A sheet of β-strands edged by loops asks a helical binder to cover exposed hydrophobic side chains while accommodating the charges and backbone groups between them. The site here, on a secretion system C-terminal sorting domain-containing protein from Ignavibacteriales, poses that problem to a 72-residue minibinder with two helices. All structures and binding outcomes below come from computation, and none has been measured.

Target sequence: MYAVLDQENAITEIHEDNNKGYNILGVSPVLGLEDAANILPEDYALYQSYPNPFNPSTTIKYSIPNSDIVNIKVFDILGREVAVLLNEYKPAGTYNIEFNASRFASGVYFYQLHSGNFVETKKMVLLK

Starting binder: SSPSASSADASTREEILRILRENYEEIKEQIFEALEANRRASGSGGEDEDEDEREIYRILAAIEEVLAEAEG

The two are predicted to dock like this:
């Protein structure tokens, strides 16, 4: 990641303001340009896994704006829990987690994120 | 009828049924598009296509059975 290297140059230190010291309420006039340091998510999000369809692995991306326990489970079309991918404390941030479905049959599966009061479920298709 | 399972036990299953019902056509499209992409990439000889189609119909039939049972 080139920007990260010198990045450091772009991402932050070279810009000292990476901490958004610009603006608590976003009132800094100079702020208009700083969102480059907007690393922490502002909202919960559960993204579509990629690749999809997949064989046999896919990556699930999610974001949490508050540090908390994150639970990610996988269900089949009958609503049966077939895997728990994550059940642990995570700092606020954006993350990726891999689901390896080598031992599963082709079909439609569902992954569900629980963190705090946020719950969201999305589908994914395994095609071996 | 309605004296079925408690709502708490059923909430994830009902969510899954809703997603299946609302997105069944999209799911079919995704599956068939992936099959076509594989065909173009591999240039397979036909027999593999028959197996792929059988697998797809098995998946779709399973979904349809789940949806049909939920309606009954």

In the starting model, the binder's first helix lays Ile16, Ile19 and Leu20 across a patch formed by the target's Phe75, Ile77 and Phe110. It then passes target Lys123 and reaches target Val125, Leu127 and Pro53. The second helix touches the target's Ser106, Gly107 and Ile77. Each mutant is made from, and compared with, the best design so far, called the parent.

Bearing the T12E and I31V substitutions, the binder is predicted to bind the target less strongly. On the first helix, Glu12 keeps threonine's contact with target Phe75 and adds a hydrogen bond to target Gln112. Further along, Val31 still reaches target Leu127 but loses Val125, which isoleucine also covered. Either the lost packing or the cost of a carboxylate beside an aromatic ring could outweigh the new bond. The starting design remains the parent.

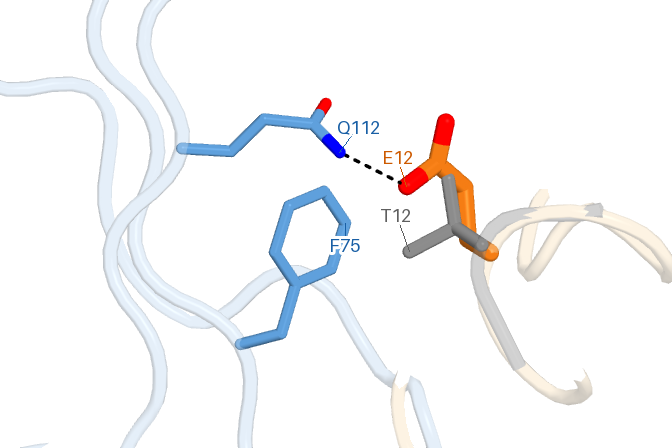
T12E beside target Phe75 and Gln112, with the old side chain gray, the new one orange and the target's residues blue. Throughout, dashed lines are the polar contacts of just the one model drawn; only those that persist from model to model count as bonds in the text.

On the matter of R58Y and A62W, both in the second helix, predicted binding suffers. Position 58 has no lasting contact with the target as arginine or tyrosine. Ala62 only grazes target Ile77, whereas tryptophan rests against both Ile77 and Leu78, and binder Gln30 picks up target Pro53. These added contacts do not explain the decline, and the mutant is set aside.

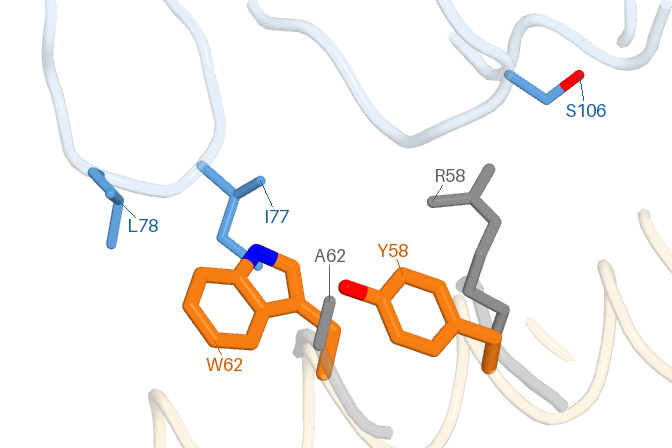
A62W and R58Y with target Ile77, Leu78 and Ser106.

The I16E, L20F variant is predicted to bind the target far worse, and the model finds no reliable placement for it. In the parent, Ile16 lies against target Phe75, Ile77 and Phe110, and Leu20 shares the latter two. Burying a charge in this hydrophobic patch should be costly, and a rigid ring next to it may fit poorly, but the two effects cannot be separated.

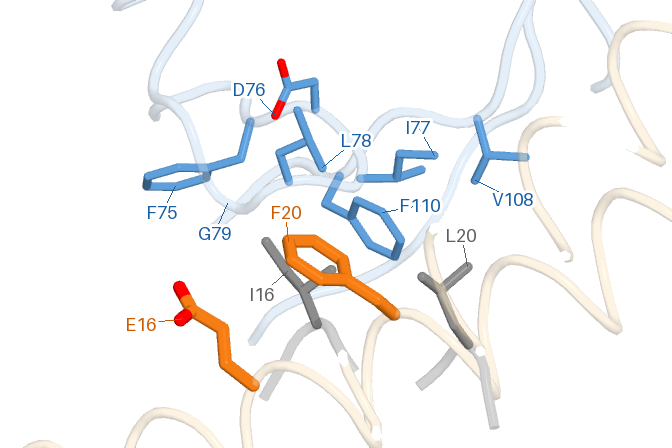
L20F and I16E laid onto the parent's pose, with target residues including Phe75, Ile77 and Phe110.

After E15T and A34V, the binder is predicted to bind more tightly. Glu15 hardly reaches target Thr121, while the shorter threonine settles against it. Toward the other end of the first helix, Val34 keeps alanine's contact with target Pro53 and adds Leu127. Both mutations plausibly fill small gaps at the ends of the interface, though neither can be credited alone. This mutant becomes the parent.

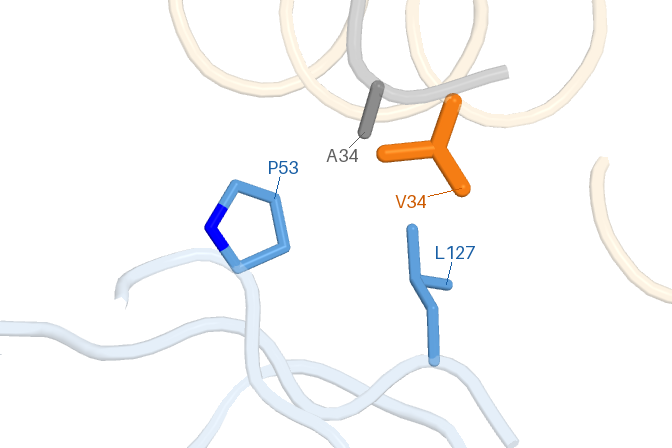
A34V with target Pro53 and Leu127.

Judged against the parent, I31L with I59E confers greatly diminished predicted binding. Leu31 only skims target Val125 and Leu127, which isoleucine covered, and binder Val34 loses target Pro53. On the second helix, Ile59 lay against target Ser106 and Gly107; glutamate keeps Gly107 and hydrogen bonds to the backbone of target Val108. That bond may be too little to repay the cost of stripping water from a charge. Neither mutation is kept.

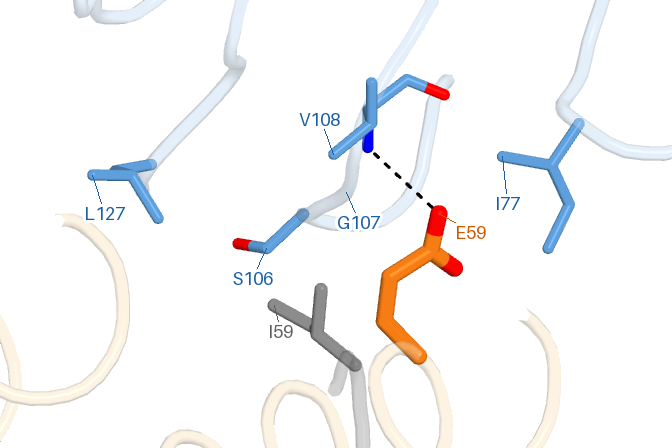
I59E with target residues including Ser106, Gly107 and Val108.

Bearing T12R and E25G, the binder is expected to bind with about unchanged strength. Arg12 stays on target Phe75 and hydrogen bonds to the backbone of target Gly79, but binder Ile16 loses Phe75, so gain and loss may cancel. Position 25 does not engage the target in either form. The parent stands.

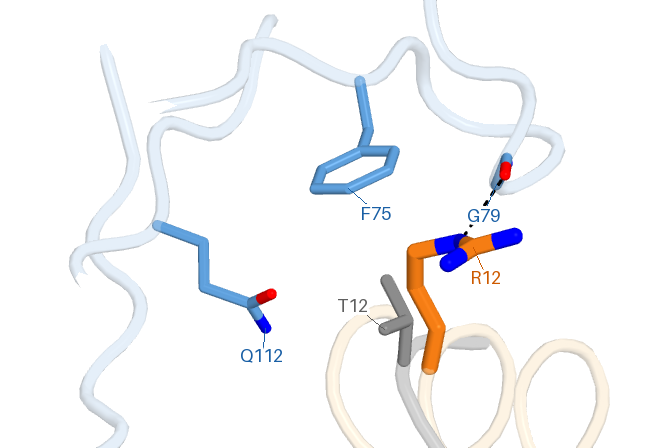
T12R with target Phe75, Gly79 and Gln112.

On the matter of I31M and N38R, predicted binding improves. Met31 covers target Val125 and Leu127 as isoleucine did. Asn38 had no steady partner, but the longer arginine donates hydrogen bonds to the backbone of target Leu127 and Lys128, at the end of the chain. Binder Ile27 also gains target Val108, and binder Ile56 gains target Leu127. The pair seems to seat this end of the binder more closely, and both mutations pass into the new parent.

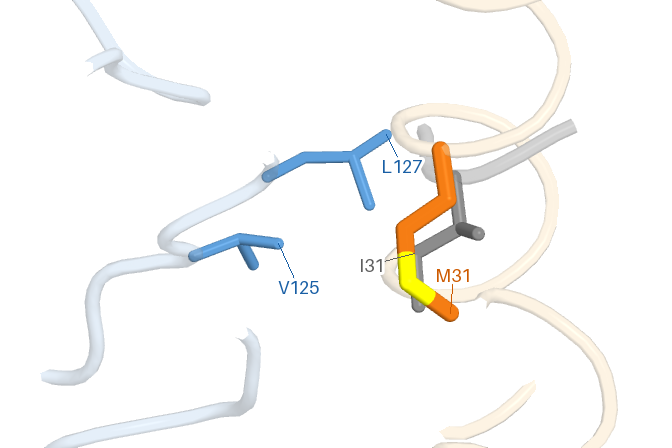
I31M with target Val125 and Leu127.

The N23D, D48V variant is computed to bind about as well as the parent. Asp23 keeps asparagine's packing against target Lys123 and adds a salt bridge to it. That lysine already pairs with binder Glu26, so another exposed charge may add little. Position 48, early in the second helix, stays clear of the target. Neither mutation is carried forward.

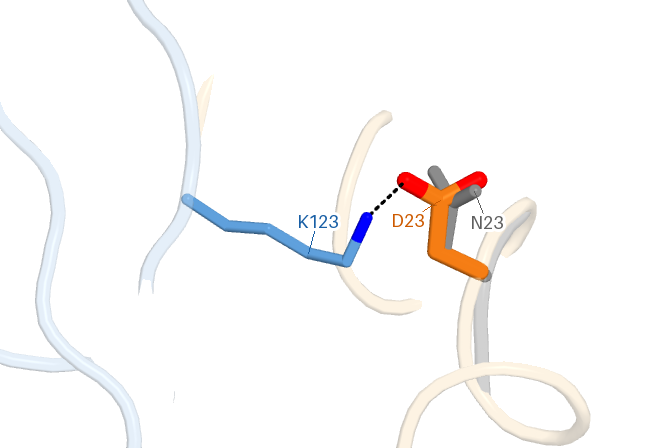
N23D with target Lys123.

After T12I and N23D, the binder is expected to bind as before. In the current parent, Thr12 touches target Phe75 and hydrogen bonds to target Gln112. Isoleucine cannot form that bond and instead touches Phe75 and target Thr121, while binder Ile16 loses Phe75. Asp23 again bridges to target Lys123. The exchanges appear to balance, and the parent stays.

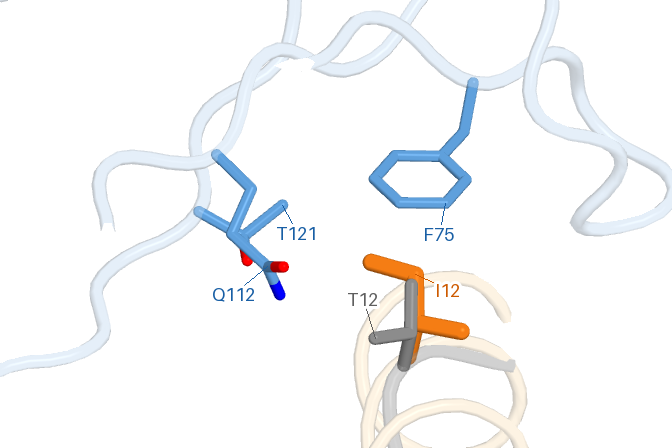
T12I with target Phe75, Gln112 and Thr121.

Judged against the parent, L20F with A62I confers much weaker predicted binding. Phe20 keeps leucine's partners, target Ile77 and Phe110, and adds Val108, while Ile62 presses on Ile77 where alanine only brushed it. Their neighbours lose out: binder Ile16 leaves target Phe75 and Ile77, and binder Ile27 leaves Val108. The extra bulk may prop the helices away from the patch, so that local gains disrupt the wider fit. The mutant is dropped.

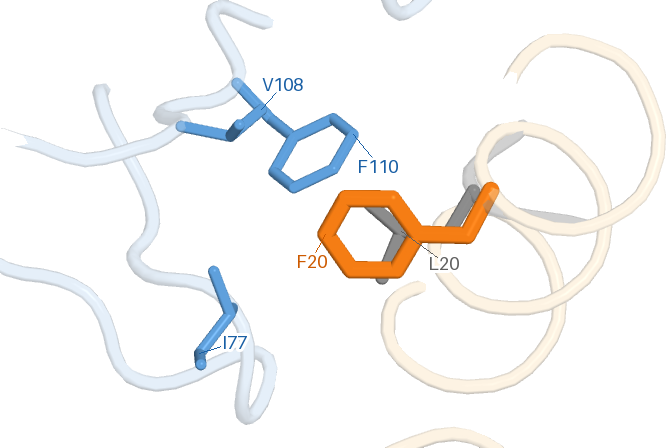
L20F with target Ile77, Val108 and Phe110.

Bearing G46S and A62E, the binder holds the target with much the same predicted strength. Position 46, in the loop between the helices, makes no lasting contact either way. Glu62 grazes target Ile77 just as alanine does, which suggests that a flexible polar side chain can turn toward water here. The parent is unchanged.

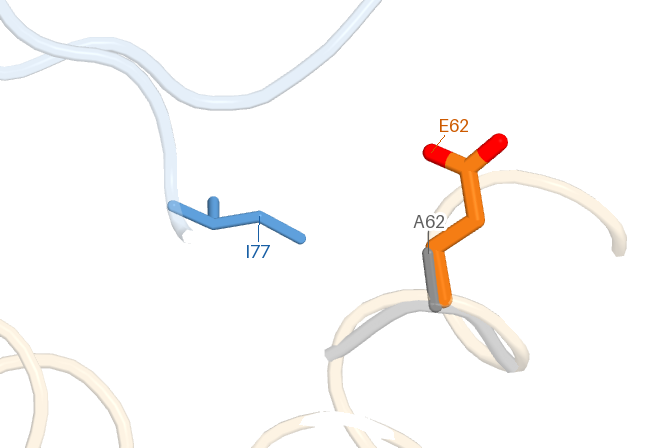
A62E with target Ile77.

On the matter of E26Q and M31A, predicted binding is essentially unaffected. Gln26 replaces the salt bridge to target Lys123 with a neutral hydrogen bond. Ala31 gives up target Val125 and scarcely meets Leu127, and binder Ile56 loses Leu127 too. The contacts do not explain why this costs so little, but a large side chain at 31 appears dispensable in this parent, which is retained.

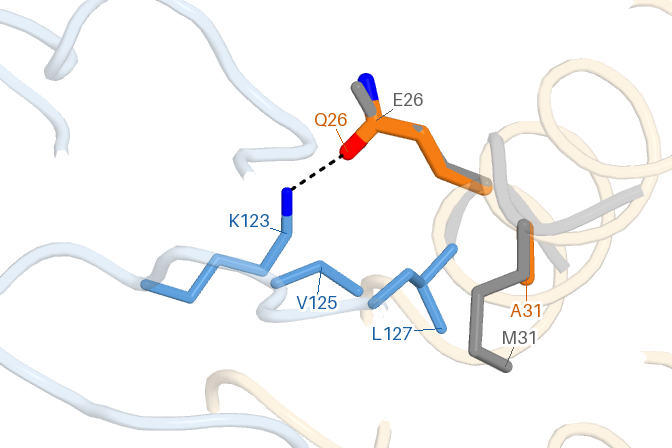
M31A and E26Q with target Lys123, Val125 and Leu127.

The E47P, E55D variant is predicted to bind about equally well. Position 47 is off the interface near the start of the second helix, where proline is often tolerated. Glu55 lies against target Ser106, and the shorter aspartate only just reaches it, so that contact seems to be worth little. Neither mutation is kept.

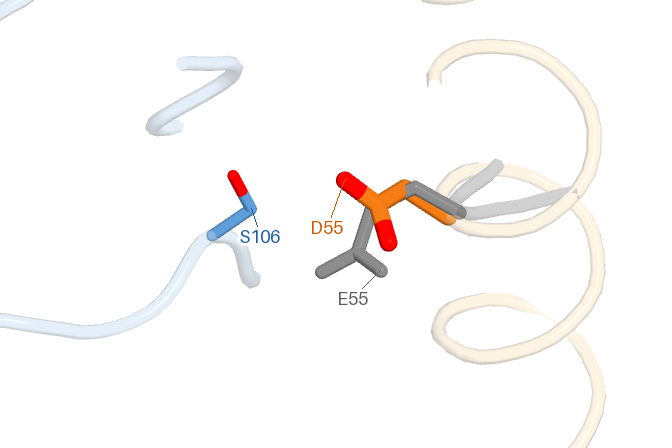
E55D with target Ser106.

After T12I and E69A, the binder is expected to bind much as the parent does. Ile12 stays on target Phe75 without threonine's hydrogen bond to target Gln112, and binder Ile16 again loses Phe75. Position 69, near the binder's C-terminus, has no partner before or after. The bond to Gln112 looks optional, and the parent stands.

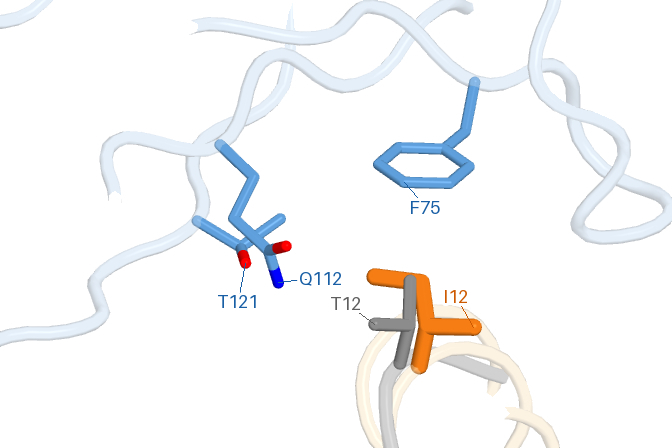
T12I with target Phe75, Gln112 and Thr121.

Judged against the parent, N23D with E64R confers no real change in predicted binding. Asp23 once more adds a salt bridge to its contact with target Lys123, and the charge reversal at 64, on the second helix, meets nothing on the target. With three different companion mutations, this salt bridge has brought no evident gain. The mutant is not adopted.

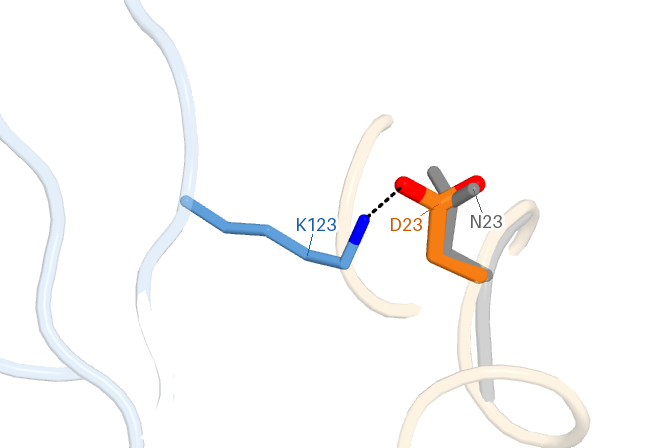
N23D with target Lys123.

Bearing L20W and V66A, the binder is predicted to bind far less strongly, and it shifts on the target. Trp20 touches target Ile77 and hydrogen bonds to its backbone but loses Phe110, while Ala66 gives up valine's contact with Ile77. Binder Ile16 slides from Ile77 toward target Gly79, Ile19 leaves target Lys123, and Gln30 moves from target Pro53 to Lys123. An oversized ring and lost support from the second helix could both unseat the binder. The parent stays.

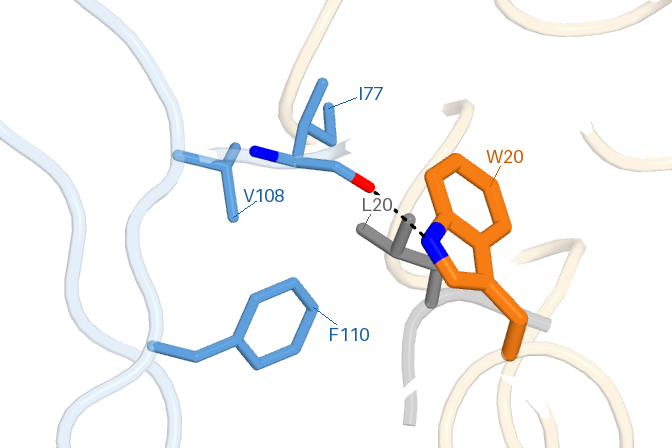
L20W with target Ile77, Val108 and Phe110.

On the matter of R38K and E55I, predicted binding is about level. Lys38 loses arginine's hydrogen bonds to the target backbone and merely brushes target Lys128. Ile55 makes less contact with target Ser106 than glutamate does, and binder Ile56 loses target Leu127. No new contact explains why these losses cost so little, which cautions against crediting Arg38 alone for the earlier gain. The parent is retained.

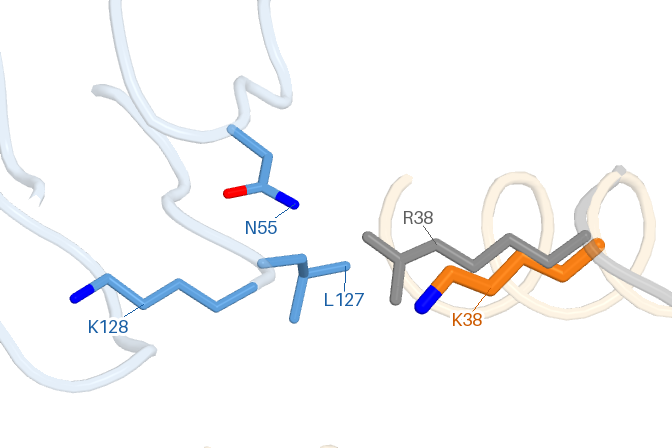
R38K with target Asn55, Leu127 and Lys128.

The G46S, E55D variant is computed to bind about as well as the parent. Ser46 remains away from the target in the connecting loop, and this time Asp55 has no steady contact with target Ser106 at all. Position 55 again looks peripheral, and neither mutation is kept.

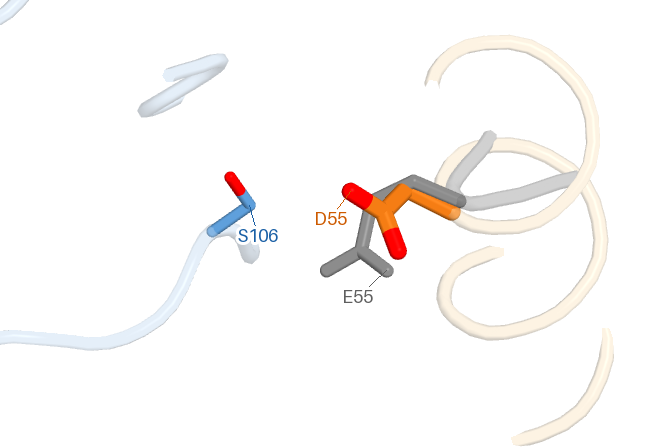
E55D with target Ser106.

After L20E and I59L, the binder is predicted to bind far more loosely, in a shifted pose. Glu20 keeps target Phe110 but loses Ile77, and Leu59 lies on target Ile77 and Leu78 instead of Ser106 and Gly107. Binder Thr15, Ile16 and Ile19 lose target Thr121, Ile77 and Lys123 respectively, and binder Asp9 ends up near the like charge of target Glu81. A carboxylate in the hydrophobic patch is a plausible cause, though the change of branching at 59 may contribute. The mutant is set aside.

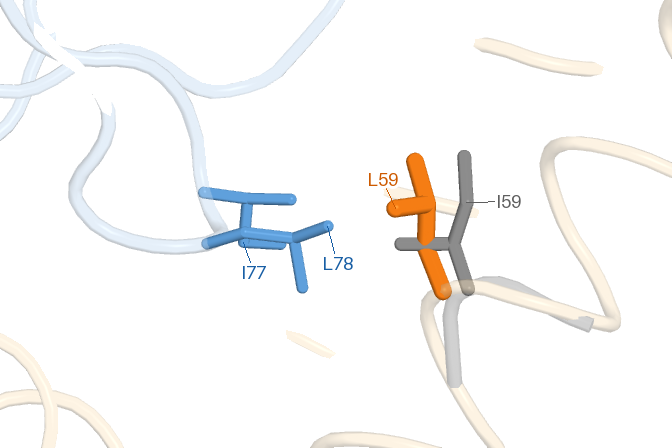
I59L with target Ile77 and Leu78, the parent binder being laid onto the new pose.

The best design overall carries E15T, I31M, A34V and N38R. It is predicted to bind better than the starting binder, and its interface is modelled with confidence.

Final binder: SSPSASSADASTRETILRILRENYEEIKEQMFEVLEARRRASGSGGEDEDEDEREIYRILAAIEEVLAEAEG

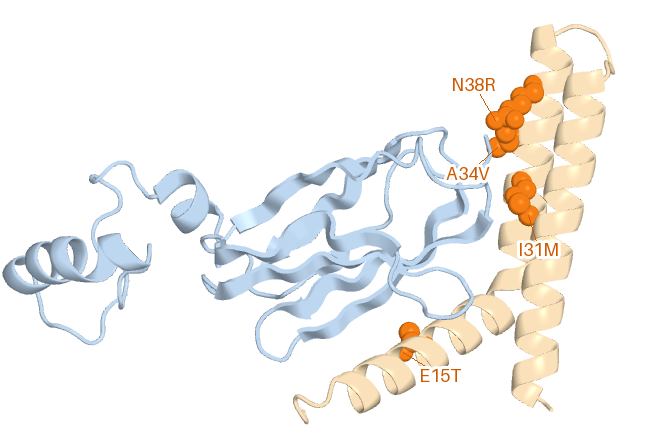
The whole final complex, with the target pale blue, the binder pale orange and the side chains that differ from the start as orange spheres.

The predictions favor a binder that covers the target's Phe75, Ile77 and Phe110 with medium-sized aliphatic side chains: Ile16, Ile19 and Leu20 on the first helix, supported by Val66 on the second. They also favor Ile59 against target Ser106 and Gly107. Every mutant that alters 16, 20, 59 or 66 fares far worse, although each carries two mutations, so individual blame is uncertain.

At the ends of the interface, the predictions favor compact Thr15 against target Thr121 together with Val34 between target Pro53 and Leu127. They likewise favor Met31 together with Arg38 near the target's C-terminus, though each can be replaced with little predicted cost. Positions 12, 23, 26 and 55 accept some variety, and target Lys123 seems about as well served by a neutral polar partner as by an acid.

The changes to avoid are acids at 16, 20 and 59, aromatic rings at 20 and, more tentatively, bulky hydrophobic residues at 62. On this target, an added contact brings little predicted benefit if it disturbs the seating of the first helix on the hydrophobic patch.